# Fitting a nanobody to a FeoA family protein

How does a binder cover a patch of nonpolar side chains while satisfying the charges and exposed backbone around it? Burying the nonpolar surface is favorable, but each polar group that loses its water needs a new partner. This is the problem posed by the target, a FeoA family protein from Thermoprotei.

Target sequence: MLTLDKARPGARLRIVSMDGRGWVQRLYQMGLLPGSIVEIVSNYGAGPVVLRVMGAEVAVGRGIARRIYVEEVKES

Starting nanobody (VHH): EVQLVESGGGVVQPGGSLRLSCAASGFTLSDDLLYWYRQAAGIERELIAAILDDGSTVYVDSVKGRFTISRDNSENTMYLQMNSLRAEDTGLYYCARVKLYYDSRGRIDFDQSWGQGTLVTVSS

Predicted structure:
């Protein structure tokens, strides 16, 4: 299962699960919703993962990114 | 059984308005996350609006100020009011329901259900 901290730049990914309960509400309000699609803008292996979601750039710290599970977007 | 049925699509001129409806059965709208997606030809579905379980709303930047998501719990129906329509708004519009649950591993997980889509064409 792929986590957001391991996603490569340029990938389009669907959010499929998240670990934890108390911190996720703020992510939802930024567009990081269950089922939403994100595009990875940068991920250098250190520092935040920068992504684009719902038209905005969002920086996600690596600790949180490890808890966000994603899958590659497939044609369906 | 969970079902979502979209309606209200049609042909409209640029600058016009439409209201889409999403009639739900098999679940209560007020308990779940409710989404609208848009799919233009040859492009993947794009999430454009959501109404969260606490009633707050989220929109993609390209529709902010023009589209409004809402729900009517007495009719178990969700709506998308679309104003100031543009050619780039043309596409299939899907409603979706997302039910959250906490699984045995301590993760937030979800089920997502889809409607069949309603077509919106913005053309002069």
């Amino acid at each position: 299962m792929l986590t957001l901290d391991k996603a490569r730049p340029g990938a389009r990914l669907r959010i499929v699960s998240m670990d934890g309960r108390g911190w996720v509400q703020r992510l939802y309000q930024m567009g990081l919703l269950p089922g939403s699609i994100v595009e990875i803008v940068s991920n250098y292996g250190a520092g935040p993962v920068v992504l684009r979601v719902m038209g905005a750039e969002v920086a996600v710290g690596r600790g949180i990114a490890r808890r966000i599970y994603v899958e590659e977007v497939k044609e369906s | 059984e969970v079902q979502l049925v979209e309606s209200g699509g049609g042909v409209v001129q640029p600058g016009g308005s439409l209201r889409l409806s999403c009639a739900a059965s098999g679940f209560t709208l007020s308990d779940d996350l409710l989404y609208w997606y848009r799919q233009a030809a040859g492009i993947e579905r794009e999430l454009i609006a959501a109404i969260l379980d606490d009633g707050s709303t989220v929109y993609v930047d390209s529709v902010k100020g023009r589209f409004t998501i809402s729900r009517d719990n007495s009719e178990n129906t969700m709506y998308l009011q679309m104003n100031s329509l543009r050619a780039e708004d043309t596409g299939l519009y899907y409603c979706a329901r997302v039910k959250l649950y906490y699984d045995s591993r301590g993760r937030i997980d979800f089920d997502q259900s889809w409607g069949q889509g309603t077509l919106v064409t913005v053309s002069s």

Numbering runs sequentially along each chain, with no antibody scheme applied. All structures are computed, and every outcome comes from comparing predicted interfaces, not from measurement. Each mutant is made from and compared with the current lead, initially the starting nanobody.

## p.Leu33Phe

The binder's Leu33, in CDR1, rests against target Pro34. Is p.Leu33Phe a good idea or a bad one for binding?

A good idea: predicted affinity rises, and this mutant becomes the current lead. Phenylalanine keeps Pro34 and also reaches the target's Tyr28 and Leu33, probably because its broad ring covers more of this nonpolar patch. Elsewhere, binder Arg107 gains a hydrogen bond to target Tyr69.

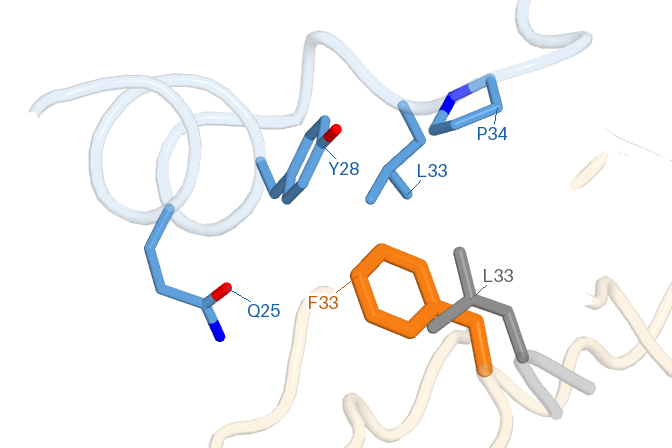
The p.Leu33Phe replacement, with the old side chain gray, the new one orange, and target Gln25, Tyr28, Leu33 and Pro34 blue. Dashes in these pictures mark polar contacts in a single prediction; some don't hold up in repeat predictions, and the text doesn't count them.

## p.Arg107Ile

Binder Arg107, in CDR3, lies against target Asp19 and Tyr69, with a salt bridge to the first and a hydrogen bond to the second. Is the p.Arg107Ile mutant expected to bind less well than the current lead?

Yes, weaker binding is predicted, so arginine stays. The nanobody docks differently, with Ile107 against target Leu33. Losing arginine's reach and polar tip plausibly releases an anchor.

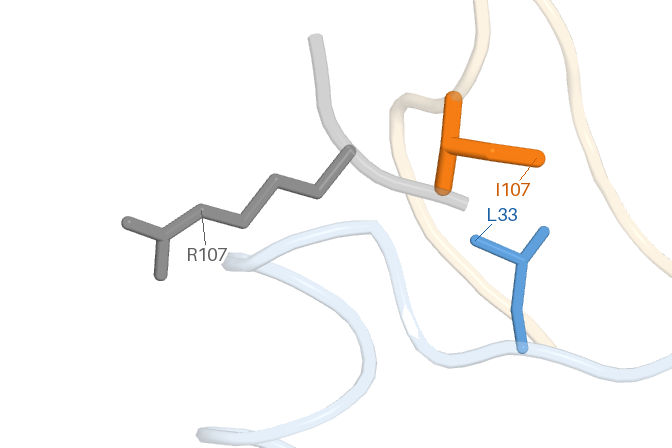
The p.Arg107Ile replacement beside target Leu33, with the old binder laid onto the new pose.

## p.Tyr102Arg

Binder Tyr102, in CDR3, only grazes target Gly20 and Arg21. Is predicted binding lower or higher after p.Tyr102Arg?

Far lower in the model, and the lead is unchanged. No reliable docking emerges. A positive charge near target Arg21 may be repelled, or the tyrosine may help shape its own loop.

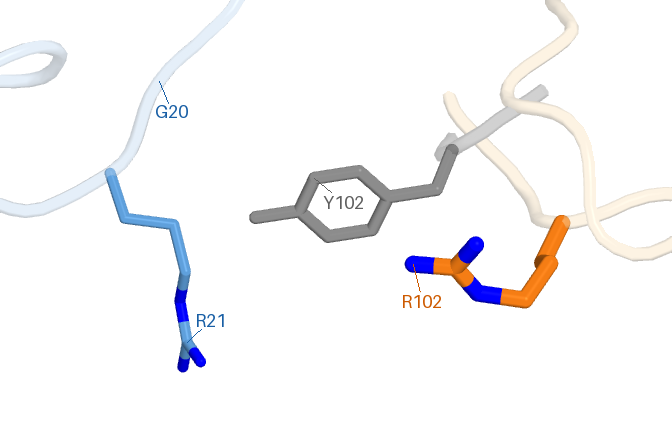
The p.Tyr102Arg mutant laid onto the earlier pose, near target Gly20 and Arg21.

## p.Tyr59Asn

Binder Tyr59, in CDR2, makes marginal contact with target Met54. Should p.Tyr59Asn go into an affinity-maturation round?

No; it is predicted to undermine binding severely. The mutant cannot be placed on the target with confidence. So faint a contact does not explain the loss; perhaps the ring supports the strand carrying binder Val58 and Val60, which both meet Met54.

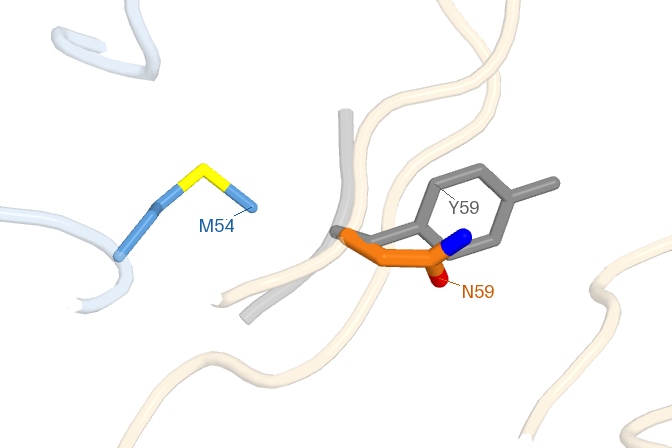
The p.Tyr59Asn replacement beside target Met54.

## p.Leu34Met

Binder Leu34, in CDR1, has no persistent contact with the target. With p.Leu34Met, is binding tightened or loosened?

Tightened, by the look of the prediction, and the replacement joins the current lead. Methionine makes no lasting contact either, and binder Leu52 loses touch with target Tyr28. The contacts do not account for the gain, which might come from altered packing inside the nanobody.

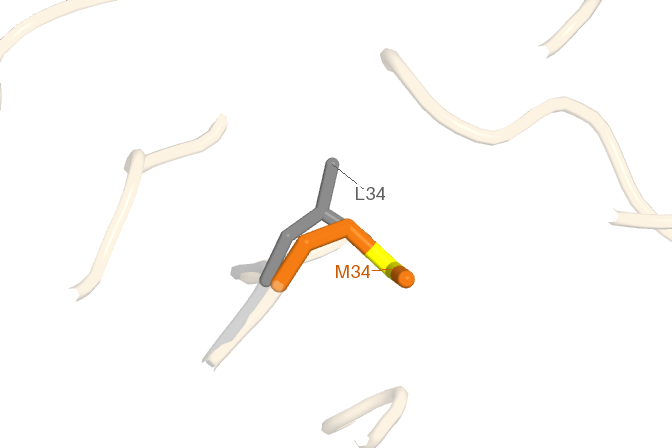
The p.Leu34Met replacement, with no target residue close enough to draw.

## p.Phe110Gln

Binder Phe110, in CDR3, covers target Val16, Pro34 and Gly35. How does binding shift, if at all, with p.Phe110Gln?

Predicted binding shifts sharply downward, so phenylalanine is kept. No dependable arrangement of the complex appears. A flexible, polar amide is probably a poor substitute for a flat ring on this largely nonpolar surface.

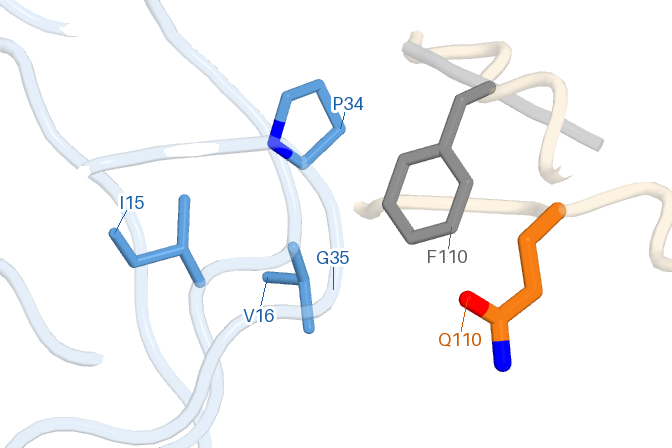
The p.Phe110Gln mutant laid onto the earlier pose, near target Ile15, Val16, Pro34 and Gly35.

## p.Phe33Tyr

Binder Phe33 touches the target's Tyr28, Leu33 and Pro34. Is p.Phe33Tyr a good idea or a bad one?

A bad idea: modelled binding drops steeply, and the lead stands. Tyrosine retains only Tyr28, while binder Val58 loses target Gln29 and binder Leu100 loses target Tyr28. The added hydroxyl may lack room or a polar partner, displacing the ring and its neighbors.

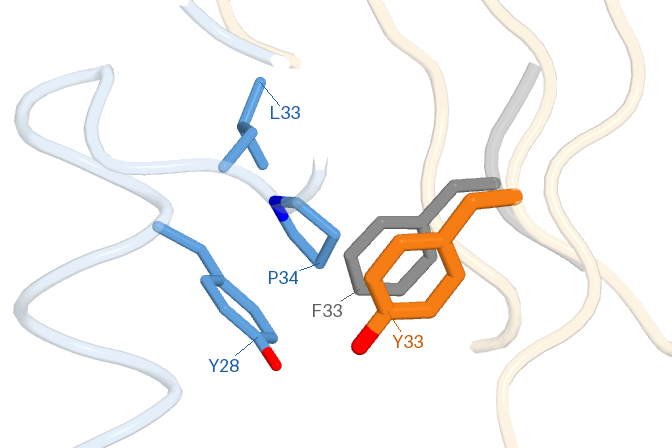
The p.Phe33Tyr replacement with target Tyr28, Leu33 and Pro34.

## p.Gly106Glu

In the current lead, binder Gly106 of CDR3 holds no consistent target contact. Is weaker binding expected from p.Gly106Glu?

No, comparable binding is predicted, and glycine remains. Glu106 forms a backbone-to-backbone hydrogen bond with target Gly20 and leans on Arg21, while target Tyr28 trades binder Leu100 for Leu52. The new contacts may be too exposed to water to add much.

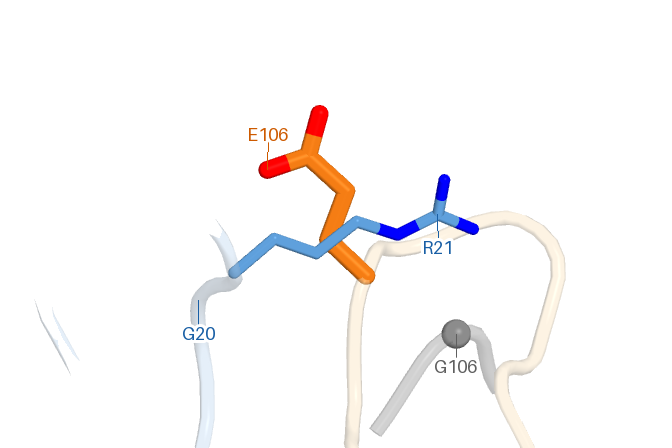
The p.Gly106Glu replacement with target Gly20 and Arg21.

## p.Asp109Ser

Binder Asp109, in CDR3, just brushes target Val16. Is binding lower or higher after p.Asp109Ser?

Higher, by computation, and this mutant becomes the current lead. Serine only skims target Val16 and Ser17, and target Tyr28 again exchanges binder Leu100 for Leu52. That exchange brings no gain in the previous mutant, so a likelier cause is the removal of a charge that is costly to hold near the interface.

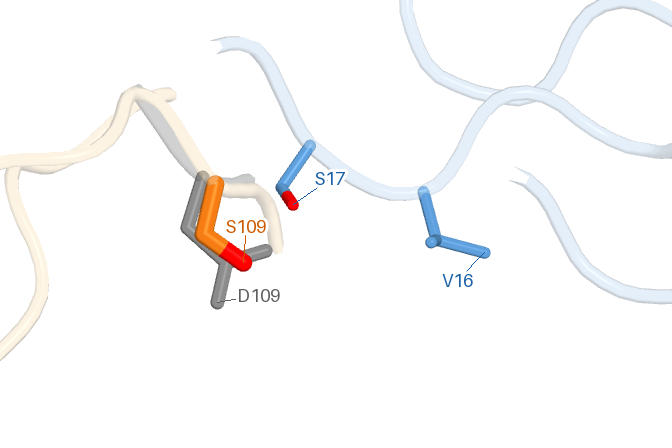
The p.Asp109Ser replacement with target Val16 and Ser17.

## p.Val58Leu

Binder Val58, in CDR2, sits against target Gln29 and Met54. Should p.Val58Leu go into an affinity-maturation round?

No; it seems to undermine predicted binding, so valine stays. Leucine keeps both partners and adds target Leu33, while target Tyr28 switches from binder Leu52 back to Leu100. The longer side chain may crowd a space that valine already fits.

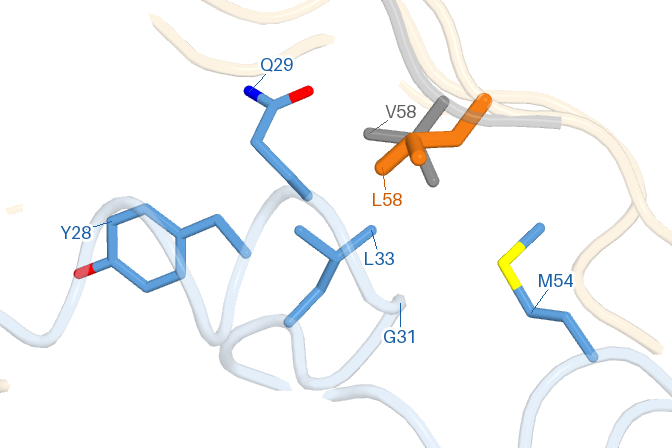
The p.Val58Leu replacement with target Tyr28, Gln29, Gly31, Leu33 and Met54.

## p.Asp53Asn

Binder Asp53, in CDR2, has no stable partner on the target. With p.Asp53Asn, is binding tightened or loosened?

Seemingly neither in the prediction, and the lead is unchanged. Asparagine also finds no partner, and binder Ser56 loses its hydrogen bond to target Gln29. Neither that bond nor the charge appears decisive.

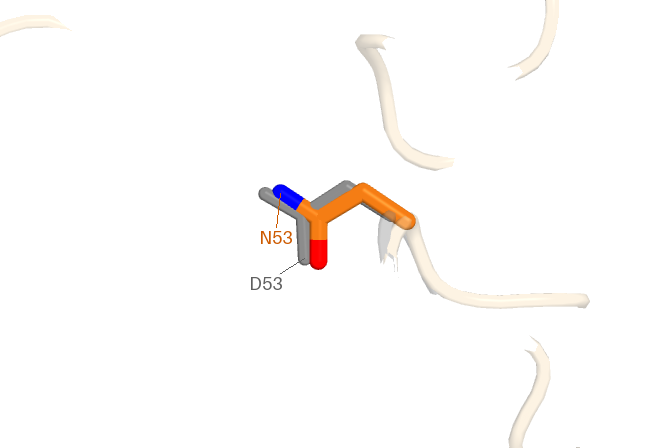
The p.Asp53Asn replacement, with no target residue near enough to show.

## p.Phe33Met

The ring of binder Phe33 spans target Tyr28, Leu33 and Pro34. How does binding shift, if at all, with p.Phe33Met?

Computed binding shifts downward, and phenylalanine is retained. Methionine reaches Tyr28 and Pro34 but misses the target's Leu33. Leucine and tyrosine miss it too, suggesting that full coverage needs a broad, wholly nonpolar side chain.

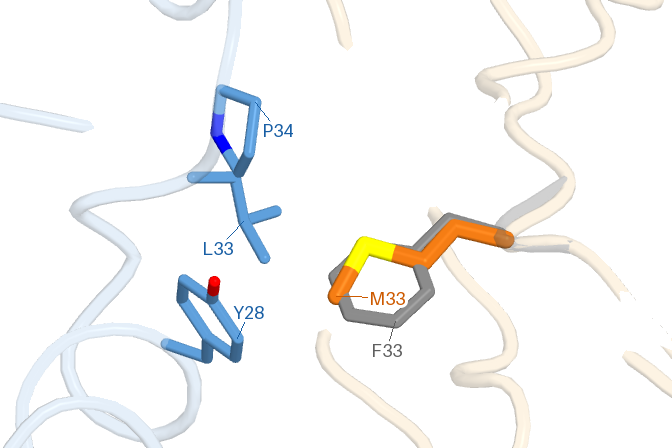
The p.Phe33Met replacement with target Tyr28, Leu33 and Pro34.

## p.Ile108Leu

Binder Ile108, in CDR3, pairs its backbone with that of target Met18 and nestles against Val24. Is p.Ile108Leu a good idea or a bad one?

A bad idea: expected binding drops, so isoleucine stays. The backbone hydrogen bond survives, but the Val24 contact goes, and binder Arg107 no longer rests on Met18. Moving the side chain's branch point probably spoils the fit.

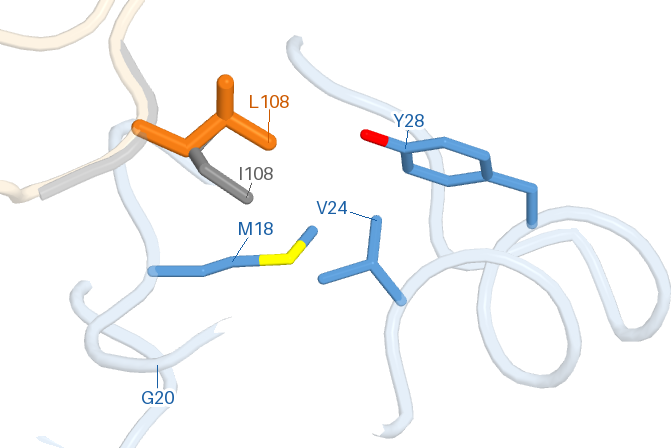
The p.Ile108Leu replacement with target Met18, Gly20, Val24 and Tyr28.

## p.Tyr35Met

Binder Tyr35, in CDR1, presses on target Leu33 and hydrogen-bonds to the backbone of Pro34. Is the p.Tyr35Met mutant expected to bind less well than the current lead?

Yes, much weaker binding is predicted, and the mutant is set aside. Its position on the target is uncertain. Methionine offers neither ring nor hydroxyl, and either loss could be responsible.

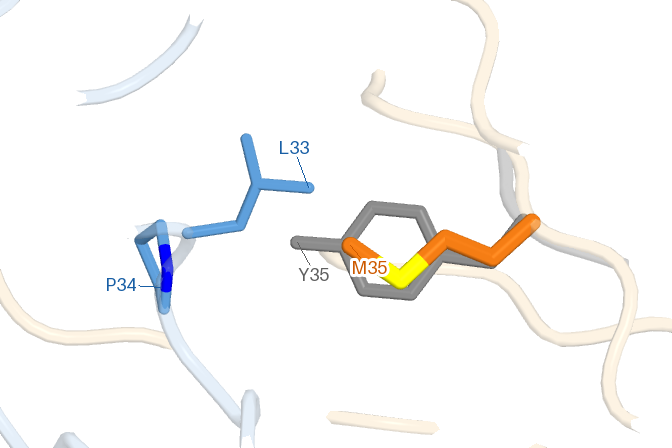
The p.Tyr35Met replacement with target Leu33 and Pro34.

## p.Ser109Met

Binder Ser109 lightly touches target Val16 and Ser17. Is binding lower or higher after p.Ser109Met?

Neither; predicted binding is essentially the same, and serine remains. Methionine skims the same residues. Binder Ile108 gains a backbone hydrogen bond to target Ser17, while binder Arg107 loses target Met18. The tie between such different neutral residues supports the idea that aspartate's charge is the liability.

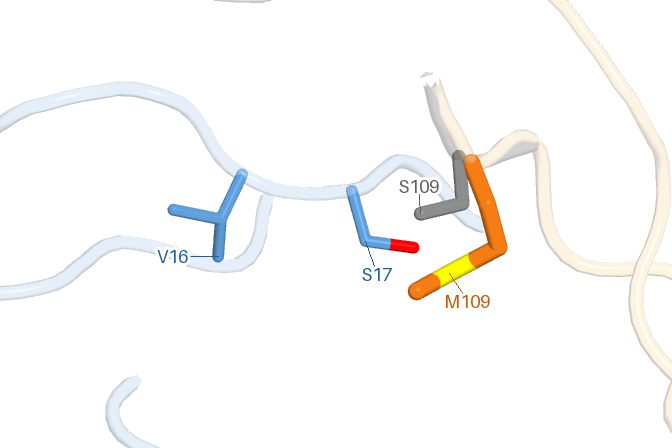
The p.Ser109Met replacement with target Val16 and Ser17.

## p.Arg107Tyr

Binder Arg107 now lies along target Met18, Asp19 and Tyr69, hydrogen-bonding to Tyr69. Should p.Arg107Tyr go into an affinity-maturation round?

No; it is expected to undermine binding greatly, and the lead stands. No convincing docking is found. Like isoleucine, tyrosine presumably cannot reproduce a long, flexible chain with a positive tip near Asp19.

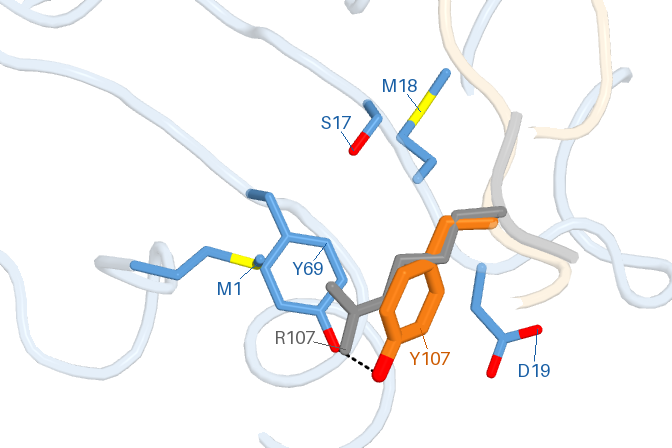
The p.Arg107Tyr replacement with target Met1, Ser17, Met18, Asp19 and Tyr69.

## p.Leu33Phe + p.Leu34Met + p.Asp109Ser

The best design of the series carries these three replacements. Its interface is confidently modelled, and its predicted binding is far better than that of the start.

Final sequence: EVQLVESGGGVVQPGGSLRLSCAASGFTLSDDFMYWYRQAAGIERELIAAILDDGSTVYVDSVKGRFTISRDNSENTMYLQMNSLRAEDTGLYYCARVKLYYDSRGRISFDQSWGQGTLVTVSS

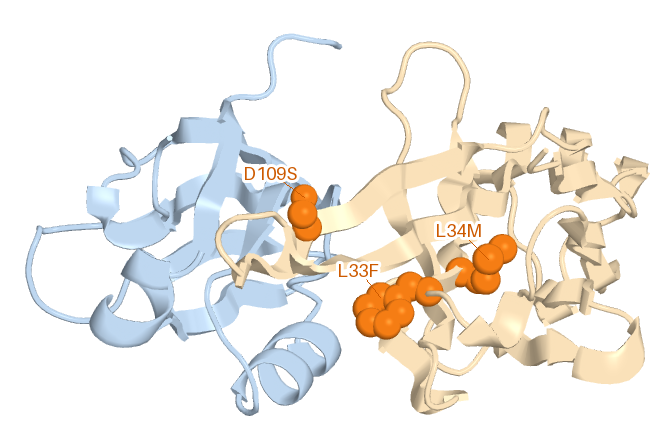
The whole final complex, with the target pale blue, the binder pale orange and the side chains that differ from the start as orange spheres.

## What this target wants from a binder

The predictions favor aromatic cover around the target's Leu33 and Pro34: phenylalanine at binder positions 33 and 110, and tyrosine at 35, which also bonds to the target backbone. Near target Met18 and Asp19, they favor binder Arg107 and the beta-branched Ile108. Target Met54 is met by binder Leu47, Val58, Val60 and Asp61, with compact valine preferred to leucine at 58. The other three are untested, as is the salt bridge from binder Glu44 to target Arg12.

Among binder positions with little direct contact, the predictions favor methionine at 34, an uncharged residue at 109, and tyrosine at 59 and 102. They are indifferent to Asn53 and Glu106. They disfavor a hydroxyl or a nonaromatic side chain at 33, methionine at 35, glutamine at 110, leucine at 108, and isoleucine or tyrosine at 107.